Engineer: A glutamate sits at the edge of a hydrophobic patch on our target, a bacterial restriction endonuclease domain-containing protein. Both interface helices of a 69-residue minibinder reach it.

The target sequence: MPYSQFTIPKVVEDFGLTLIESGAFLNATQTVTLSPYLEEFITKNLQLAIALNTEKARSELIICPVLLAIKETLPSISFFSGEEFNVDADLGLNGVCDYILSQSAEQLYVTAPVTMVVEAKKENLKGGLGQCIAEMVAAWKFNTERNSTISCIYGVVTTGTVWRFLKLQEQTVTIDLNEYPLPPINSILAKLTQMMFPQSMDTVR

The starting binder: GELTEREAFKRYHRTLLRIHDDPDLSDEEKMELFFKYTAIRAREYYGYDPDGFEDDEDEDEFVERLFGQ

Co-folded model of the target and the binder:
Amino acid sequence: MPYSQFTIPKVVEDFGLTLIESGAFLNATQTVTLSPYLEEFITKNLQLAIALNTEKARSELIICPVLLAIKETLPSISFFSGEEFNVDADLGLNGVCDYILSQSAEQLYVTAPVTMVVEAKKENLKGGLGQCIAEMVAAWKFNTERNSTISCIYGVVTTGTVWRFLKLQEQTVTIDLNEYPLPPINSILAKLTQMMFPQSMDTVR
Amino acid sequence: GELTEREAFKRYHRTLLRIHDDPDLSDEEKMELFFKYTAIRAREYYGYDPDGFEDDEDEDEFVERLFGQ
Repeated sequence: MPYSQFTIPKVVEDFGLTLIESGAFLNATQTVTLSPYLEEFITKNLQLAIALNTEKARSELIICPVLLAIKETLPSISFFSGEEFNVDADLGLNGVCDYILSQSAEQLYVTAPVTMVVEAKKENLKGGLGQCIAEMVAAWKFNTERNSTISCIYGVVTTGTVWRFLKLQEQTVTIDLNEYPLPPINSILAKLTQMMFPQSMDTVR
Repeated sequence: GELTEREAFKRYHRTLLRIHDDPDLSDEEKMELFFKYTAIRAREYYGYDPDGFEDDEDEDEFVERLFGQ
């Protein structure tokens, strides 16, 4: 499983990345509209997901519905789960990604620009960072090869109840050292929405 | 044959999306379907059989009933 074989040192060395581990790069505090039935579904299934405490249960009961809420707000994006994302096998940039989000409305298969990758974990979010960064590098390469350029790729590593965020821009990966809880759901939705459509995308220095 | 773990996961995502996007379903109906589907997934894939769940409908039957005609 080539994505899963990446540690932070390996992905930084293999792709010549500059690593920044610092505070928050997401400041979204705006309320994101969340349909009451999605909020109710997530809220009522939260205890079941915690009790089952498997990656699959947390992914299906918490993470997937949260990402579905983003697509509800931003219907022009596409959302994929369990997708093979084979960009460059010689570089180890191949395997299955838990979730891929694209600014393209094409829902039959992944098309550029891929904007966000999400890696689901049962626990040990730190252990998932290397894999997530590798998937973000693959997304950047995928977009570049298709002449579809966006300012950066975002990464998420989450158990559903704890969320960590990453940003890849050019050769710099930034890891937010904060862990963000769910609940509340809306706080996480605001950050995810900001990542899909950064307010200063066209004016970023 | 039988769905792989990955194919089963993709089916979950697509099924939730189809329920969510159905213009003929009320929010209450969507919630009922989401909870029923989750109970089926729990039984078939999570190794958990919710107490009080009386319906023996499996995932294939659920999807066919909802989207088959």

Analyst: That is target Glu60, and the patch includes Tyr37, Leu38, Phe41, Leu61 and Leu68. All the structures and outcomes here are model predictions, untested by experiment.

Engineer: With the starting binder as the baseline, what do L17D and F34I do?

Analyst: Binder Leu17 rests against target Lys71, and binder Phe34 nestles among target Tyr37, Leu38, Phe41 and Leu68. The mutant underperforms badly in silico, with no reliable bound arrangement. Adding a charge and shrinking an aromatic side chain may both spoil hydrophobic packing, but their effects cannot be separated.

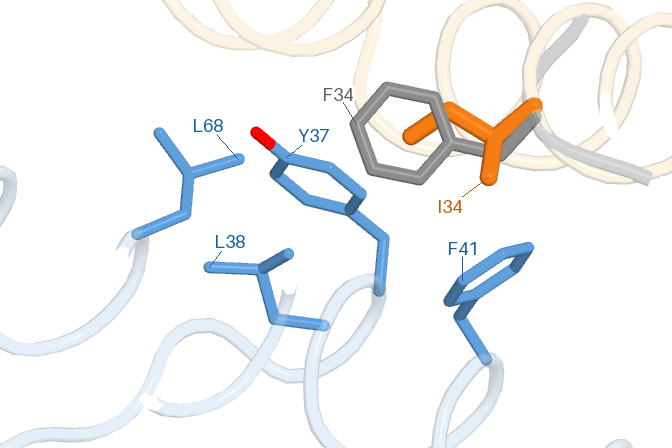
F34I laid onto the earlier pose, with the old side chain gray, the new one orange, and target Tyr37, Leu38, Phe41 and Leu68 blue. Only one of the repeated predictions is pictured each time, with dashes for its possible hydrogen bonds; the text counts only contacts that most of the models share.

Engineer: What about R6V with L16F?

Analyst: Binder Arg6 lies against target Val96, while binder Leu16 only grazes target Cys64 and Leu68. This pair is predicted to bind worse. Its placement is uncertain, so I can only suggest that valine is too short or phenylalanine too bulky.

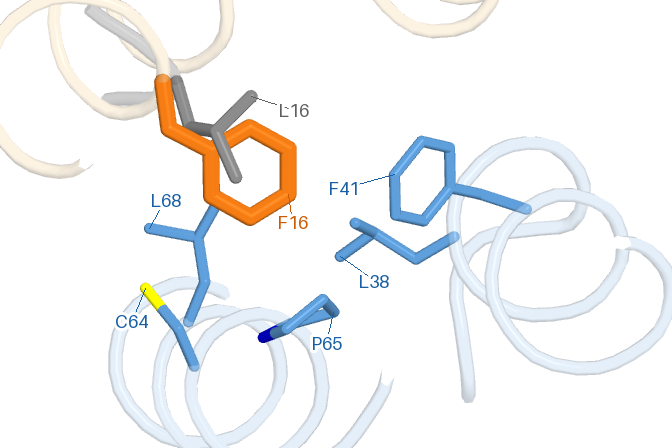
L16F near target Phe41, Cys64 and Leu68.

Engineer: And H20Y with F34I?

Analyst: Binder His20 hydrogen-bonds to target Tyr37 and Glu72 and touches Leu68, beside the patch that binder Phe34 covers. The mutant underperforms in silico and has no dependable pose. Two weaker mutants now share F34I, which makes it suspect without isolating it.

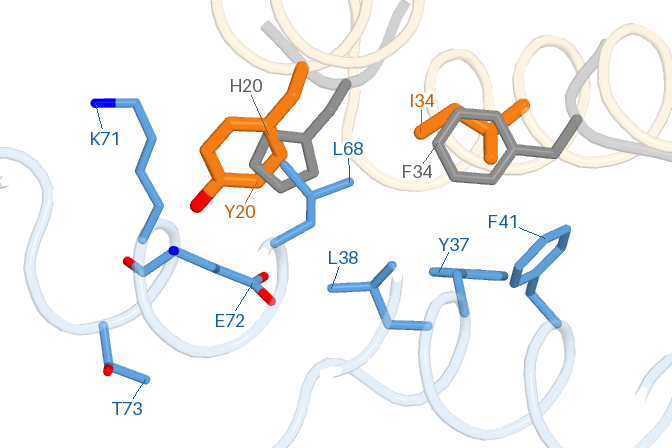
H20Y and F34I with target Tyr37, Phe41, Leu68 and Glu72.

Engineer: How do R6H and Y12K fare?

Analyst: Binder Arg6 meets target Val96. Binder Tyr12 leans on target Glu60 and Cys64 and hydrogen-bonds to that glutamate's backbone. Predicted binding is worse, and no clear complex emerges. Losing the tyrosine ring could matter, as could losing arginine's reach.

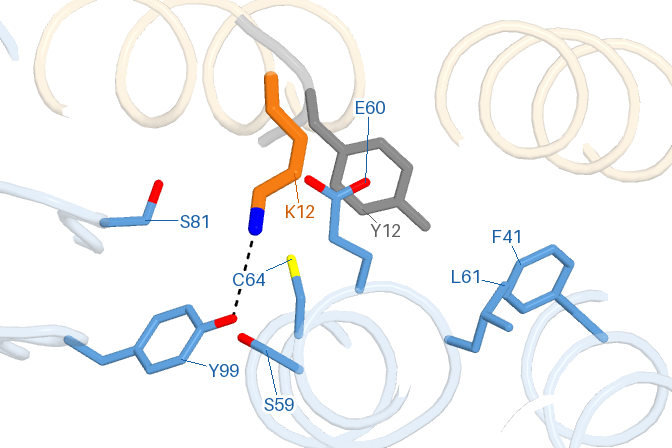
Y12K near target Glu60, Leu61 and Cys64.

Engineer: And Y12R alone?

Analyst: It replaces the same ring against target Glu60 and Cys64, and it is predicted to bind worse, again without a trustworthy pose. Together with the lysine mutant, this suggests that a positive charge is no substitute for aromatic packing here, despite the nearby acid.

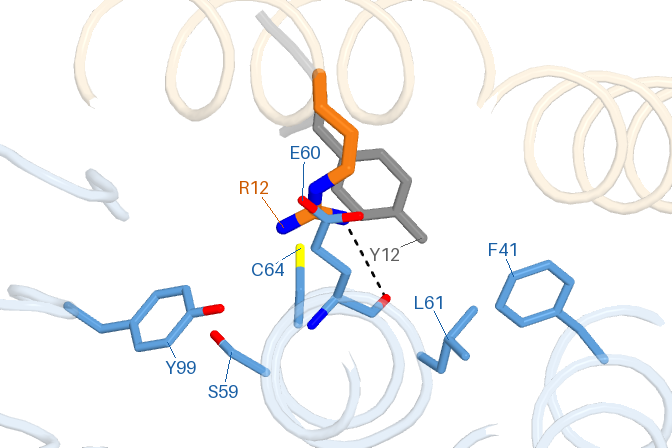
Y12R near target Glu60, Cys64 and Tyr99.

Engineer: What does R41H do?

Analyst: Binder Arg41, on the second helix, forms a salt bridge with target Glu60. The mutant outperforms the baseline by a wide margin in silico and takes its place. Binder His41 both hydrogen-bonds to that glutamate and presses against it, so a compact ring may fit better than a long, flexible charge. The gain comes despite losses elsewhere: binder Glu5's salt bridge to target Lys56, binder Tyr12's backbone bond, and binder Thr38's contact with target Leu61.

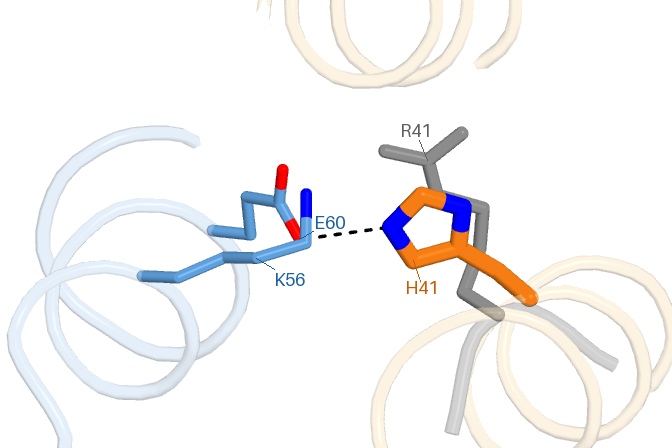
R41H with target Lys56 and Glu60.

Engineer: On that baseline, what about D27N and T38V?

Analyst: Binder Asp27 touches target Tyr37, and binder Thr38 touches target Phe41. The mutant is predicted to bind far worse. Both replacements keep those partners, and hydrogen bonds even appear elsewhere, so the contacts do not explain the drop.

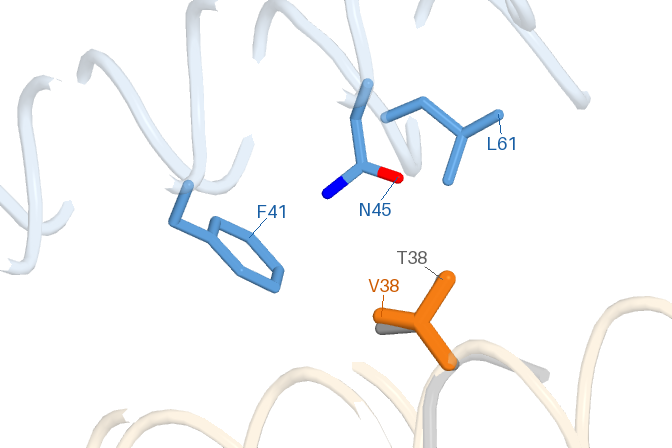
T38V near target Phe41, Asn45 and Leu61.

Engineer: How does F9S compare?

Analyst: Binder Phe9, on the first helix, sits among target Glu60, Ser81, Gly82 and Tyr99. Predicted binding is about the same, so the baseline stays. The serine hydrogen-bonds to target Lys56 and Glu60, which may offset the lost packing.

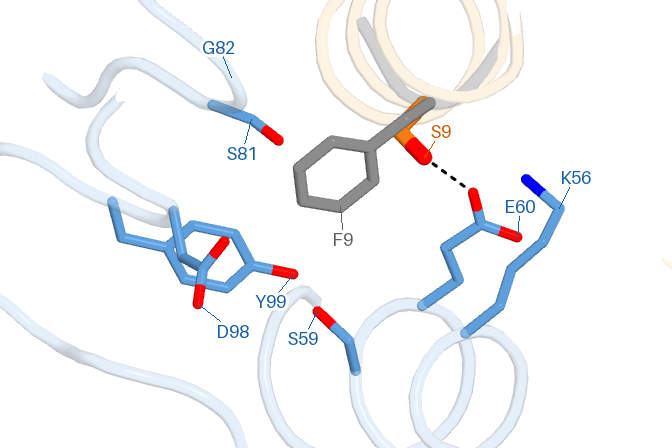
F9S with target Lys56, Glu60, Ser81 and Tyr99.

Engineer: What happens with D27H and F34Y?

Analyst: Binder Asp27 meets target Tyr37, and binder Phe34 now covers target Tyr37, Leu38 and Phe41. This mutant underperforms heavily in silico. The histidine keeps its contact, while the new tyrosine trades target Tyr37 for Leu68. A hydroxyl may be costly in so greasy a spot, though D27H could also be responsible.

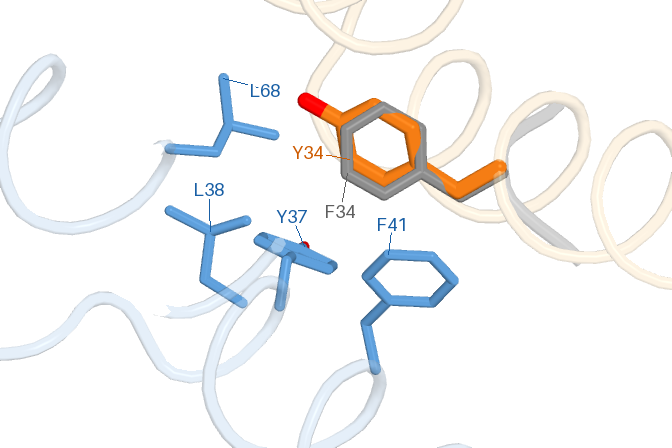
F34Y among target Tyr37, Leu38, Phe41 and Leu68.

Engineer: And F34E with Y46Q?

Analyst: Besides binder Phe34 on that patch, this changes binder Tyr46, which lies against target Leu52, Lys56, Ala57 and Leu61 and hydrogen-bonds to Glu60. Binding is predicted to be far worse, with no convincing placement. Swapping both rings for polar side chains probably strips away hydrophobic contact at separate points along the second helix.

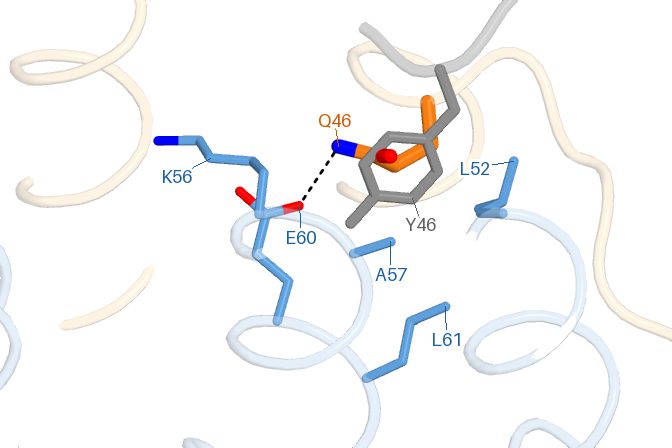
Y46Q with target Leu52, Lys56, Ala57, Glu60 and Leu61.

Engineer: What about A8S with F35V?

Analyst: Binder Ala8 has no consistent partner, and binder Phe35 touches target Phe41 and Lys44. The pair outperforms in silico and becomes the baseline. The serine hydrogen-bonds to target Lys56, while the valine keeps only target Lys44. Binder Met31 picks up target Phe41, and binder Leu17 gains target Leu68, though binder His20 loses its packing against target Glu72. Either the new bond or the repacking could account for the gain.

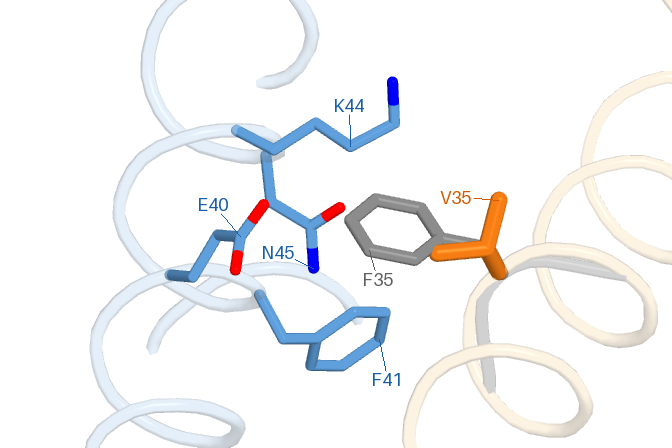
F35V near target Glu40, Phe41, Lys44 and Asn45.

Engineer: From there, what do E5D and Y45W do?

Analyst: Binder Glu5 and Tyr45 both rest on target Lys56, with Glu5 also making a backbone hydrogen bond to it. The mutant is predicted to bind better, so both mutations carry forward. Aspartate keeps the bond but not the packing, and tryptophan stays against the lysine. Its broader ring might cover that side chain better, but neither mutation is isolated.

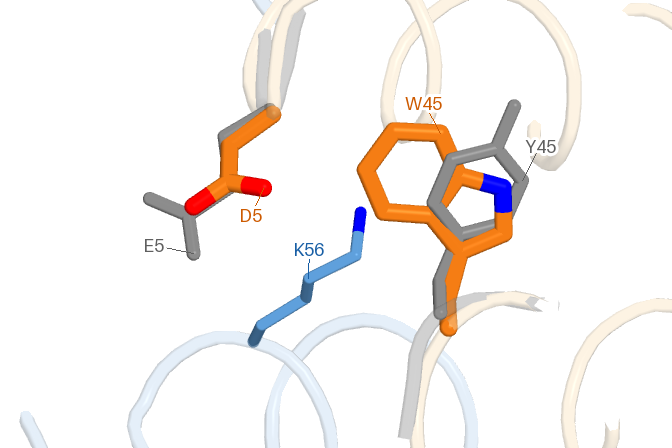
E5D and Y45W around target Lys56.

Engineer: How about K10R?

Analyst: Binder Lys10 touches target Gly82 and forms a salt bridge with Glu83. The mutant comes out about level in silico and is not kept. Arginine preserves both interactions and adds hydrogen bonds to the backbone of target Ser81 and Gly82. Perhaps the shared positive charge is all this position needs.

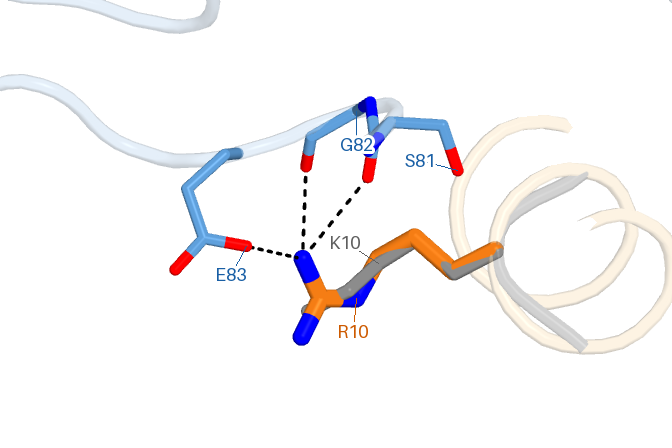
K10R with target Ser81, Gly82 and Glu83.

Engineer: And F9S combined with A42V?

Analyst: Binder Phe9 still lies among target Glu60, Ser81, Gly82 and Tyr99, while binder Ala42 makes no lasting contact. Predicted binding hardly moves, and the baseline stands. Serine again bonds to target Lys56 and Glu60, and valine reaches target Leu48. Losses elsewhere, including binder His13's bond to the backbone of target Phe79, may cancel those gains.

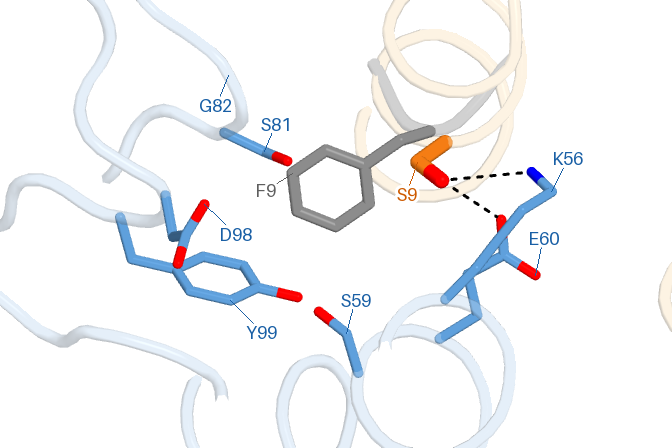
F9S near target Lys56, Glu60, Gly82 and Tyr99.

Engineer: What does M31R do?

Analyst: Binder Met31 spans target Tyr37, Glu40 and Phe41. The mutant roughly ties in silico, so methionine stays. Arginine touches only target Tyr37, which suggests the other contacts are dispensable.

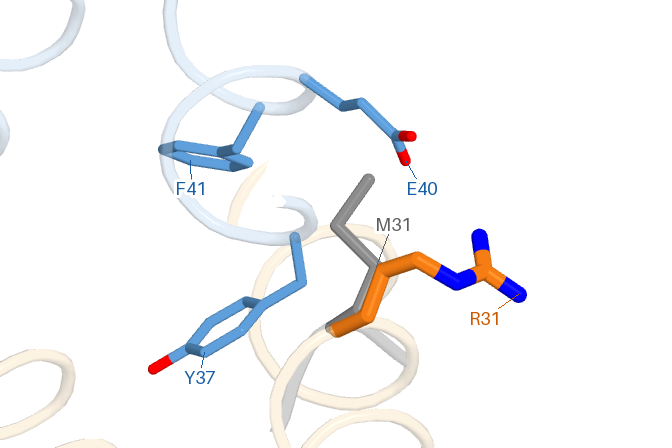
M31R beside target Tyr37, Glu40 and Phe41.

Engineer: And M31R together with F34M?

Analyst: Binder Met31 and Phe34 share target Tyr37 and Phe41, with the ring also reaching target Leu38. The pair is predicted to bind about as well as the baseline, which is retained. Arginine keeps target Tyr37, the new methionine covers target Tyr37 and Phe41, and binder Val35 gains that phenylalanine too. A flexible, unbranched hydrophobe may adapt to this patch more readily than isoleucine, tyrosine or glutamate, though each comes with other mutations.

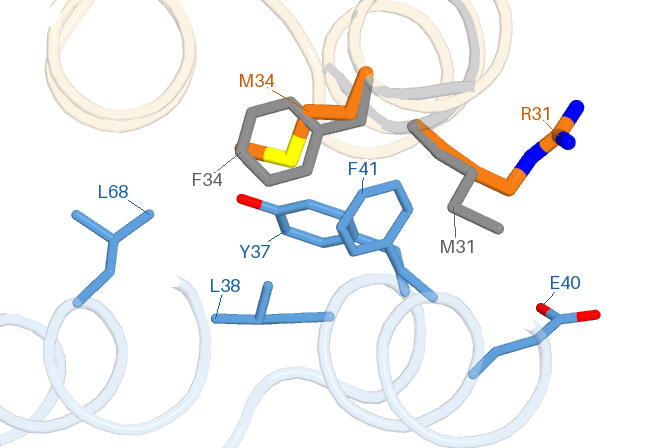
F34M and M31R with target Tyr37, Leu38, Glu40 and Phe41.

Engineer: Which design is best overall?

Analyst: The one carrying E5D, A8S, F35V, R41H and Y45W. It is predicted to bind far better than the start, with a confidently modelled interface.

Its sequence: GELTDRESFKRYHRTLLRIHDDPDLSDEEKMELFVKYTAIHAREWYGYDPDGFEDDEDEDEFVERLFGQ

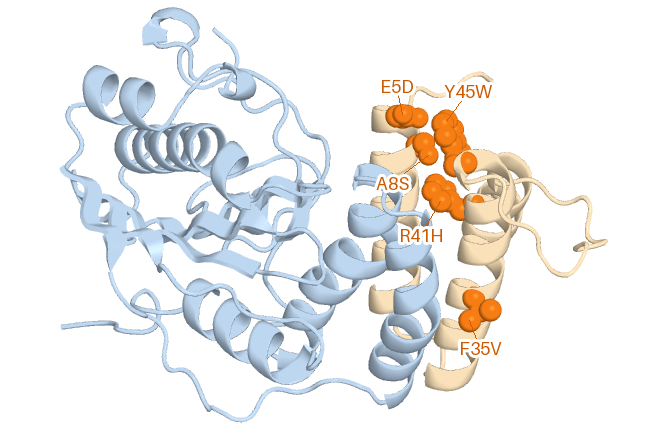
The whole final complex, with the target pale blue, the binder pale orange, and side chains that differ from the start as orange spheres.

Engineer: So what does this target want from a binder?

Analyst: The predictions favor rings around target Glu60. The clearest case is histidine over arginine at binder position 41, alongside binder Tyr12 and Tyr46. At target Lys56 they favor hydrogen bonds from binder Asp5 and Ser8 and cover from Trp45, although each arrives in a paired mutation. Binder His13 holds the target strand from Phe79 to Ser81, and either lysine or arginine at binder position 10 meets target Glu83.

Over target Tyr37 and Phe41, the predictions favor phenylalanine or methionine at binder position 34, while position 9 tolerates serine and position 31 arginine. They argue against a positive charge at binder position 12. Less certainly, because the evidence comes from pairs, they also disfavor polar or beta-branched residues at binder position 34, an acid at 17, glutamine at 46, and replacing Asp27 or Thr38.